# Swapping residues in a nanobody against a Sphingomonas DUF3617 protein

The target was a DUF3617 domain-containing protein from an unclassified Sphingomonas.

Target sequence: MAMGMRAFAAWFVPAAMLAAGAAQAGPIQPGLWEITSRVETISIPNAPPAVAQAMRGRPTSIRSCVTPDQAQQGPREMMKGDKSCTVTRYRMVGGAFDSEITCKRPTGTMTASSSGRYTPTSFTARSQTKATGQMAMAMTATLSGKRVGPCK

Starting nanobody, numbered sequentially rather than by an antibody scheme: QVQLVESGGGLVQAGGSLRLSCAASRRGATILAMAWFRQAPGKEREFVAKIIIAESYTTYGDSVKGRFTISRDNAEYLVYLQMDSLKPEDTAVYYCAALALMILPMGPEFSEYWGQGTQVTVSS

The predicted pose of the binder on its target:
Amino acid sequence: MAMGMRAFAAWFVPAAMLAAGAAQAGPIQPGLWEITSRVETISIPNAPPAVAQAMRGRPTSIRSCVTPDQAQQGPREMMKGDKSCTVTRYRMVGGAFDSEITCKRPTGTMTASSSGRYTPTSFTARSQTKATGQMAMAMTATLSGKRVGPCK
Amino acid sequence: QVQLVESGGGLVQAGGSLRLSCAASRRGATILAMAWFRQAPGKEREFVAKIIIAESYTTYGDSVKGRFTISRDNAEYLVYLQMDSLKPEDTAVYYCAALALMILPMGPEFSEYWGQGTQVTVSS
Repeated sequence: MAMGMRAFAAWFVPAAMLAAGAAQAGPIQPGLWEITSRVETISIPNAPPAVAQAMRGRPTSIRSCVTPDQAQQGPREMMKGDKSCTVTRYRMVGGAFDSEITCKRPTGTMTASSSGRYTPTSFTARSQTKATGQMAMAMTATLSGKRVGPCK
Repeated sequence: QVQLVESGGGLVQAGGSLRLSCAASRRGATILAMAWFRQAPGKEREFVAKIIIAESYTTYGDSVKGRFTISRDNAEYLVYLQMDSLKPEDTAVYYCAALALMILPMGPEFSEYWGQGTQVTVSS
């Protein structure tokens, strides 16, 4: 192969072509994530204080598989199976993110917003949720997440 | 995801009783509340009863208060609607619903899940 650079220039712009693919390094890395949340405040109309107290401060952890498409496209891809919800705001750049989702249901309207910071393998966030109607409630929560391995 | 399976619907005479069941399965979700709604032909969906899983706190729609009782199994997401003193006006498709907290990488999200419904028919 002569250094005439003929195959060199044409065939090896591969980063741009590979960057269009699925496993593209997005804001967060796909894989198995462990996500912990804690309800900080919750208000349920007309419920006794004991109900809200039982829901507050209880940490909950789950593991969730984040696919390459979800890592790249975020809540829009995660919500694509639910036509009653719309992502009304989403930004994830420079280690900071925020999002807002609004859902219209027979029981009323639910709005959830989140903001926080991330790395490819971790995040922290605060969220607010307000639902109207017969399932009415308002909640704030803190979250953290870390990637713990590949999806199985 | 939360999947809801209803059972117990059927035909009953006025003054009779019927018990509906709703079983919820979950993956990566915490169910906060479960509820029953009903829809008669040509009418909007009407709230019947709700139970908030924490403390088993219950509320009822005005049209069924005193006649219907919602309850749950302590160890499972299994909810019952005991319907007593049934009236022809109670004829409807009864839907089980769940409000769940989903934890996603971008934050927690409430989602509502619905069963397919079960028919209750009260004859005069």

All structures and binding changes were computed, not measured in the lab.

## Design 1: L32Y

Binder L32, in CDR1, lay against target M55 and M137. The L32Y variant was predicted to bind about as well as the starting nanobody, which remained the running best. Tyrosine kept M55 but lost M137, so the larger ring apparently offered no advantage.

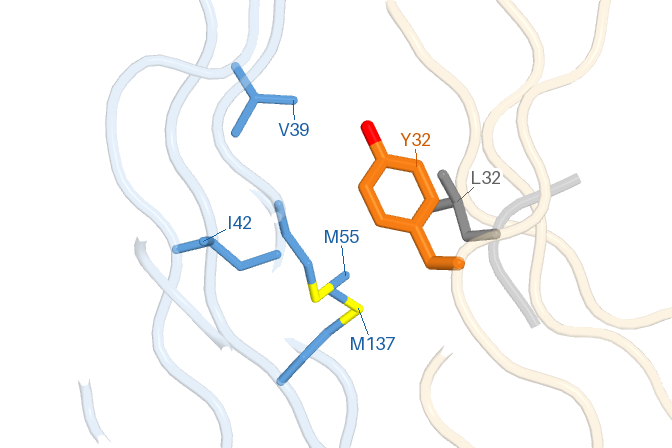
L32Y near target M55 and M137, with the old side chain gray, the new one orange and target residues blue. In every panel, a dashed line is a polar contact in that particular model; only those that persist from model to model count as bonds in the text.

## Design 2: P105L

In CDR3, binder P105 touched target I35 and V66. P105L appeared to improve predicted binding and was carried forward. Leucine kept those neighbors and added target I28, M78 and F123. Although the extra packing made a tempting explanation, the gain may have come from freeing the backbone from proline's ring.

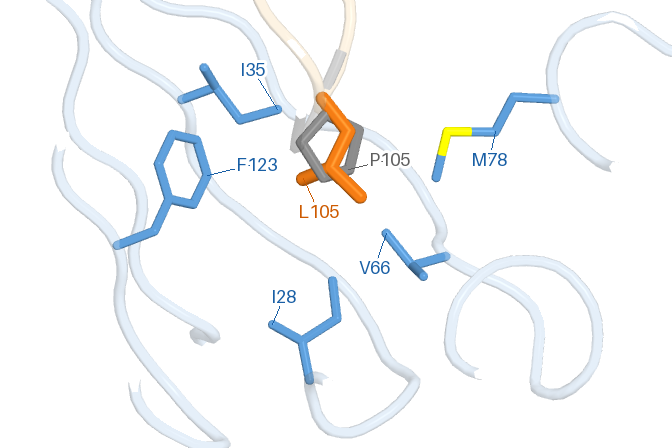
P105L among target I28, I35, V66, M78 and F123.

## Design 3: L32M

This swap put methionine at binder L32, beside target M55 and M137. L32M left modelled binding essentially unchanged, and leucine stayed. Methionine touched the same partners, suggesting that either nonpolar side chain suited this patch.

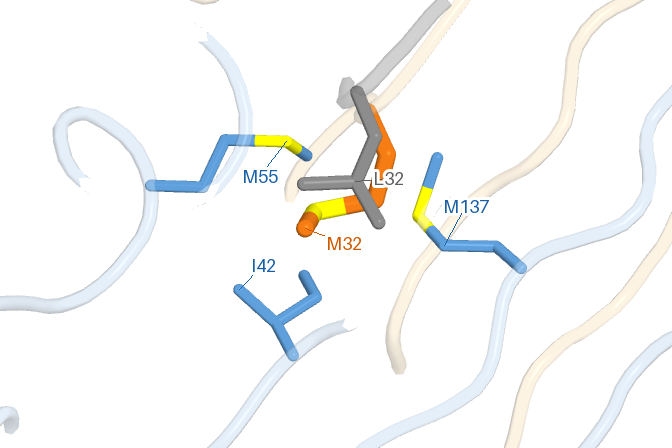
L32M beside target I42, M55 and M137.

## Design 4: E55F

Binder E55, in CDR2, rested on V51 and A54 of a target helix. Predicted binding after E55F was worse than that of the running best, so the swap was dropped. Phenylalanine left both residues for target M55, while binder L99 gained target M110. The rigid ring probably fitted poorly where glutamate's flexible chain had lain.

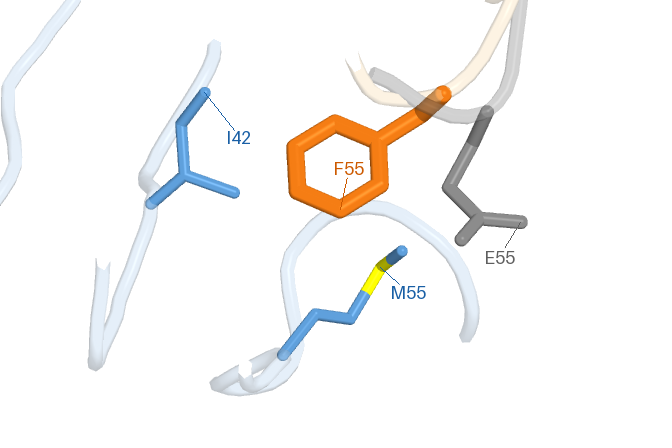
E55F near target I42 and M55, with the old binder overlaid on the new pose.

## Design 5: L105T

Binder L105 sat among target I28, I35, V66, M78 and F123. As far as predicted binding went, L105T was neutral, and leucine was retained. Threonine kept I35 and hydrogen-bonded to target S64, while the pose shifted and other contacts were traded. The new bond may have compensated, or leucine's broad packing may never have been essential.

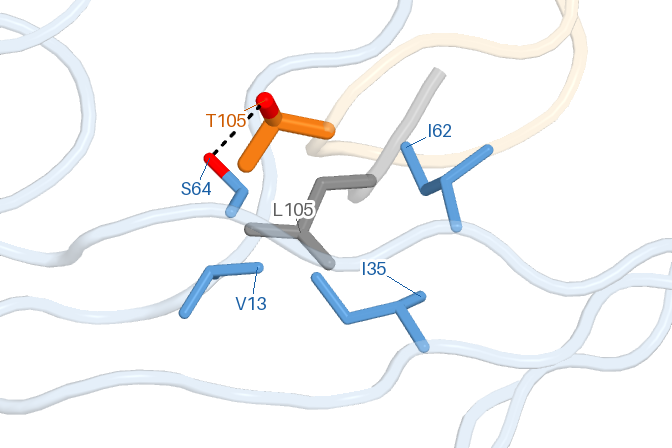
L105T near target I35, I62 and S64, with the old binder superimposed on the new pose.

## Design 6: P108A

Binder P108, in CDR3, touched target S127 and L143, and its backbone hydrogen-bonded to target T129. Variant P108A was predicted to be strongly affinity-enhancing and became the running best, alongside P105L.

Alanine's backbone bonded to target S127, and the backbone of binder F110 now bonded to T129. F110 also reached target A138, and binder L105 reached target W33. Proline restricts backbone shape and lacks an amide hydrogen, so removing it plausibly let CDR3 pair better with this target strand.

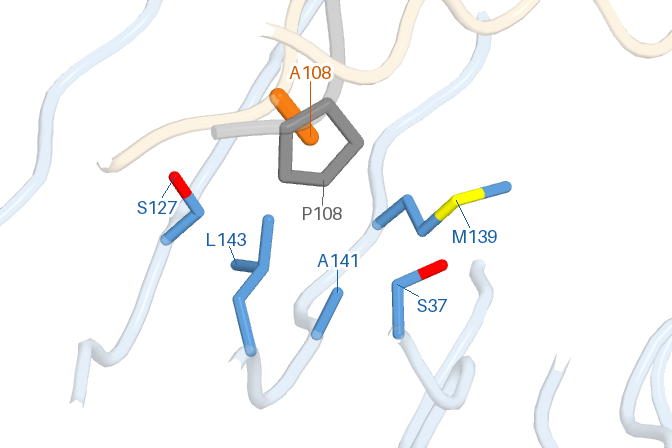
P108A near target S127, M139 and L143.

## Design 7: I103S

Binder I103, in CDR3, lay across the target strand residues I35, S37 and I62. The I103S variant was expected to bind less avidly than the running best and was set aside. Serine hydrogen-bonded to S37 but lost both isoleucines. Binder A108 gained target L143, while binder F110 lost its bond to target T129 and its contact with A138. A small polar group was probably a poor substitute for nonpolar cover here.

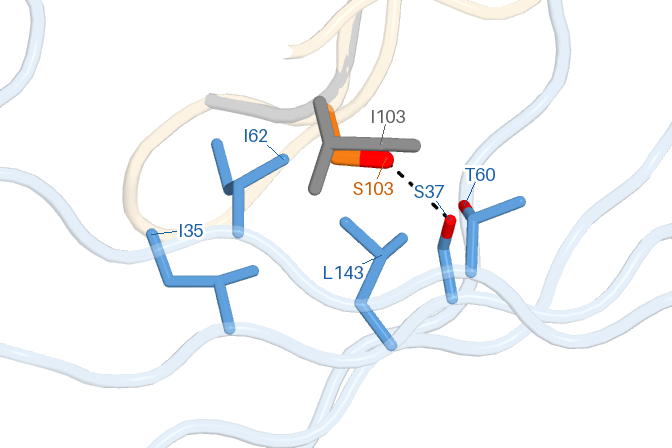
I103S facing target I35, S37 and I62.

## Design 8: E112D

Binder E112, late in CDR3, touched target R105, T107 and M110 and hydrogen-bonded to T107. E112D appeared to have no real effect on computed binding, so glutamate stayed. Aspartate lost T107 but formed a salt bridge with R105, and binder F110 slipped off target A138. The shorter acid seemingly exchanged one polar interaction for another of similar worth.

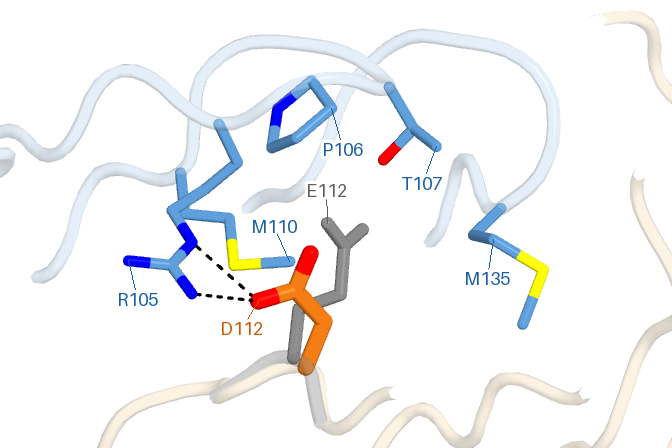
E112D beside target R105, T107 and M110.

## Design 9: G107I

Binder G107, in CDR3, only grazed target S114, S127 and L143. G107I strengthened predicted binding and joined P105L+P108A in the running best.

Isoleucine settled against the target strand at A112, S113 and S114. The backbone bond to target T129 passed from binder F110 to A108, and binder E109 gained a salt bridge with target R105 and contact with M110. Binder L105 and M106 lost target I28 and Y118, respectively. The side chain probably filled space that glycine had left empty, and may also have steadied the loop.

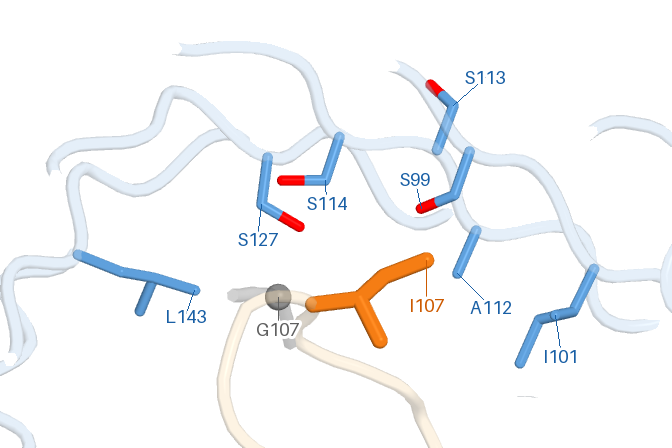
G107I near target A112, S113, S114, S127 and L143.

## Design 10: I107L

The new binder I107, against target A112, S113 and S114, was swapped for leucine. Modelled binding after I107L was on par with that of the running best, which kept isoleucine. Leucine held the same contacts and added target I101, suggesting that aliphatic bulk mattered more than where it branched.

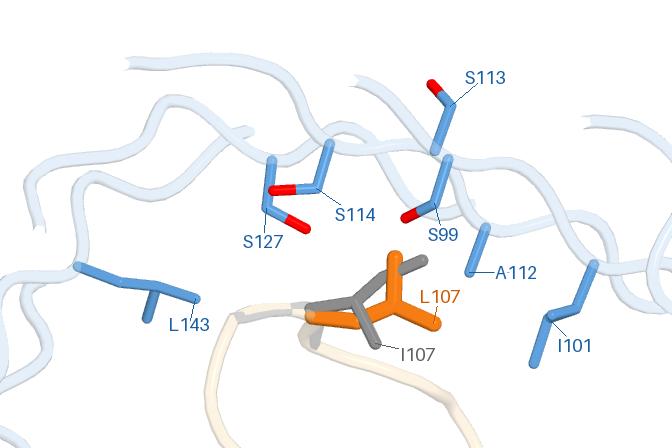
I107L near target I101, A112, S113 and S114.

## Design 11: E55M

Binder E55 still leaned on target V51 and A54. For predicted binding, E55M was neutral, and it was not adopted. Methionine preserved both contacts and extended to target A50. Taken with the phenylalanine result, this suggested that a flexible chain mattered more than negative charge along this helix.

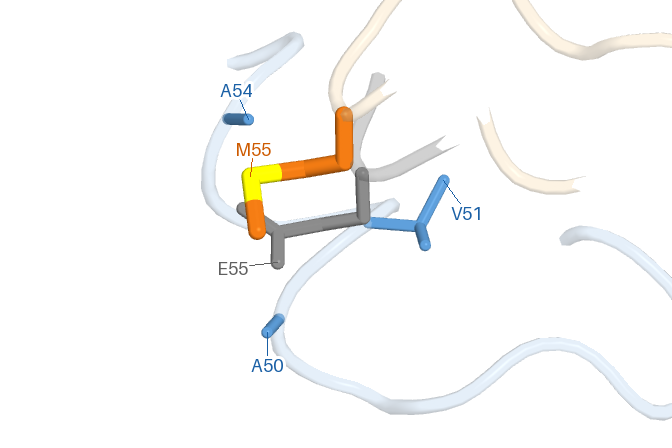
E55M alongside target A50, V51 and A54.

## Design 12: M106P

Binder M106, in CDR3, nestled among target I28, M92, F97 and F123, with a backbone hydrogen bond to target S114. Variant M106P was predicted to be sharply affinity-lowering and was discarded.

Proline kept only F97 and the backbone bond. Binder E109 and F110 lost their respective salt bridge and backbone bond to target R105, and F110 also lost target K130, although binder L105 and A108 picked up some packing. Proline probably both vacated a hydrophobic pocket and distorted the loop, effects this swap could not separate.

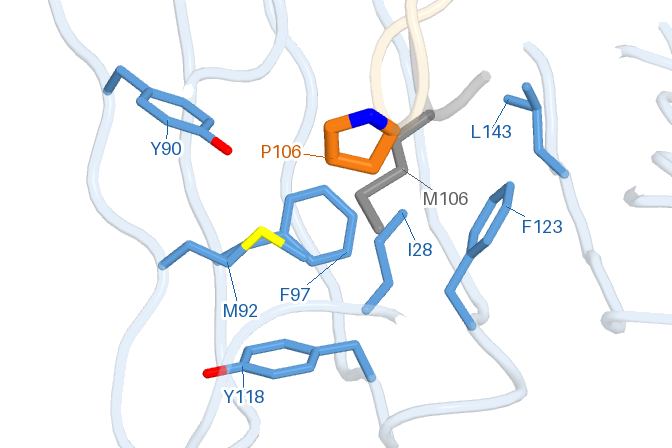
M106P among target I28, M92, F97 and F123.

## Design 13: A108V

Binder A108 hydrogen-bonded through its backbone to target S127 and T129. The A108V variant was expected to bind about as well as the running best, so alanine remained. Valine kept both bonds and added packing against target S127, M139 and L143. Elsewhere, binder R45 reached target P106, and binder F110 reached target M110. The backbone at 108 seemed to count for more than side-chain size.

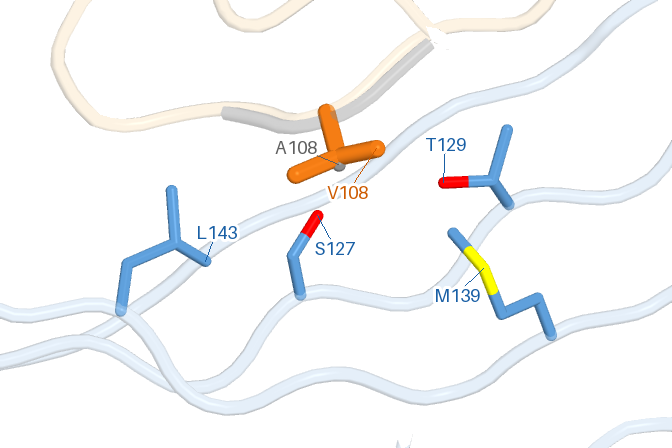
A108V near target S127, T129, M139 and L143.

## Design 14: L105A

Binder L105 now contacted target W33, I35, V66, M78 and F123. L105A appeared to make little difference to predicted binding and was not kept. Alanine touched only M78, and binder I103 lost target I35, so the contacts did not explain the tie. With threonine also tolerated, the earlier gain here most likely came from losing proline.

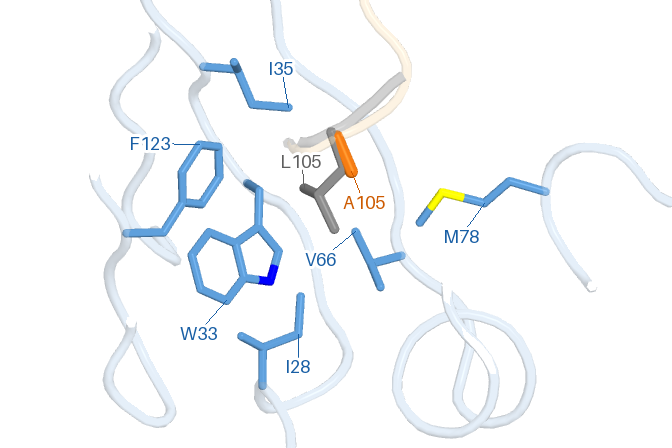
L105A among target W33, I35, V66, M78 and F123.

## Design 15: I103F

Binder I103 covered target I35, S37 and I62. I103F left computed binding about the same, and isoleucine stayed. Phenylalanine traded I35 for target L143, while binder R45 and L104 gained target P106 and M78, respectively. Unlike serine, the ring presumably kept enough nonpolar surface covered.

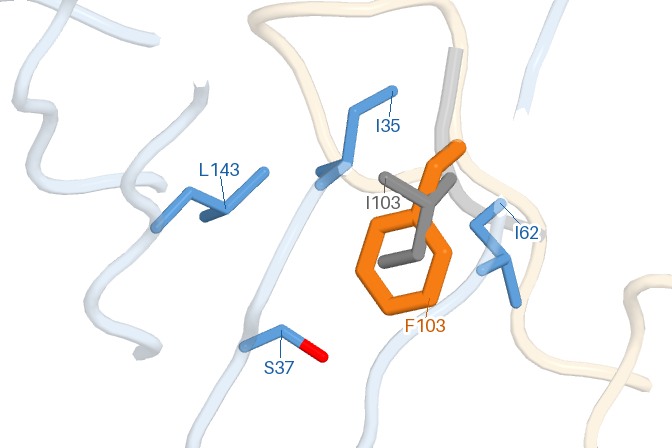
I103F facing target I35, S37, I62 and L143.

## Design 16: Y57N

Binder Y57, in CDR2, lay on target A47, P48 and V51 and hydrogen-bonded to the backbone of target N46. Predicted binding after Y57N was comparable to that of the running best, which kept tyrosine. Asparagine retained only V51, and binder F110 gained target M110. The tyrosine's hold on this target loop may therefore have contributed little.

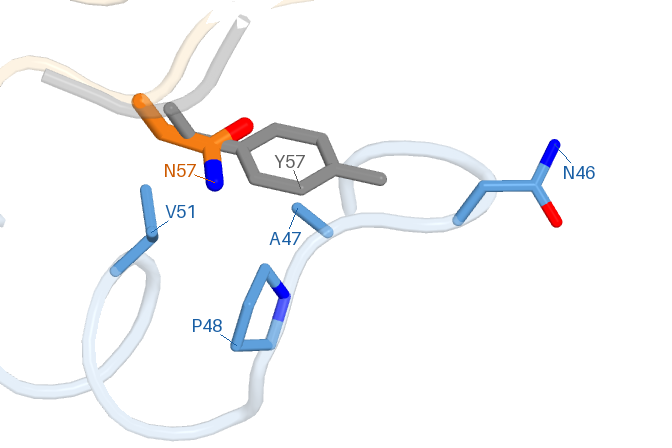
Y57N beside target N46, A47, P48 and V51.

## The final design: P105L+P108A+G107I

The best design overall carried P105L+P108A+G107I, all in CDR3. It was predicted to bind far better than the starting nanobody, and its interface was modelled with confidence.

Final sequence: QVQLVESGGGLVQAGGSLRLSCAASRRGATILAMAWFRQAPGKEREFVAKIIIAESYTTYGDSVKGRFTISRDNAEYLVYLQMDSLKPEDTAVYYCAALALMILLMIAEFSEYWGQGTQVTVSS

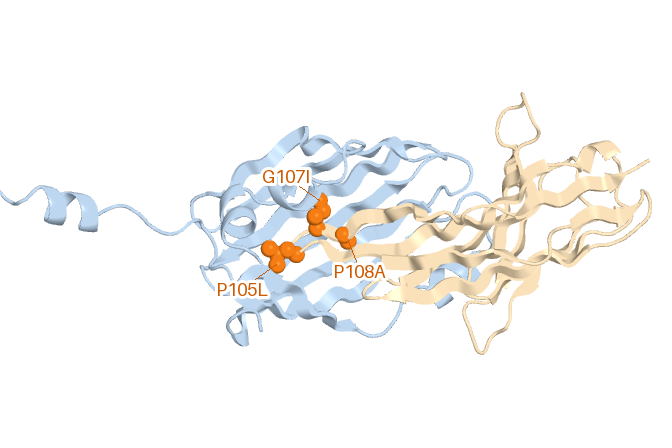
The final complex, with the target pale blue, the binder pale orange and the P105L+P108A+G107I side chains as orange spheres.

## What this target wants from a binder

The predictions favored a largely hydrophobic CDR3 whose backbone could hydrogen-bond to the target's strands. On the binder, that meant isoleucine or phenylalanine at 103, methionine at 106 for the pocket around target F97, and isoleucine or leucine at 107. Alanine or valine served at 108, next to target S127 and T129, while 105 accepted leucine, threonine or alanine.

Elsewhere, the binder tolerated leucine, methionine or tyrosine at 32, glutamate or methionine at 55, tyrosine or asparagine at 57, and either acid at 112. Binder E109 and F110 engaged target R105, and binder F37, F47, K50 and W114 met target loops, but their preferences went untested.

The predictions argued against proline at binder 105 and especially at 106 or 108, and against glycine at 107, serine at 103 and phenylalanine at 55. Extra contacts alone often brought no predicted gain.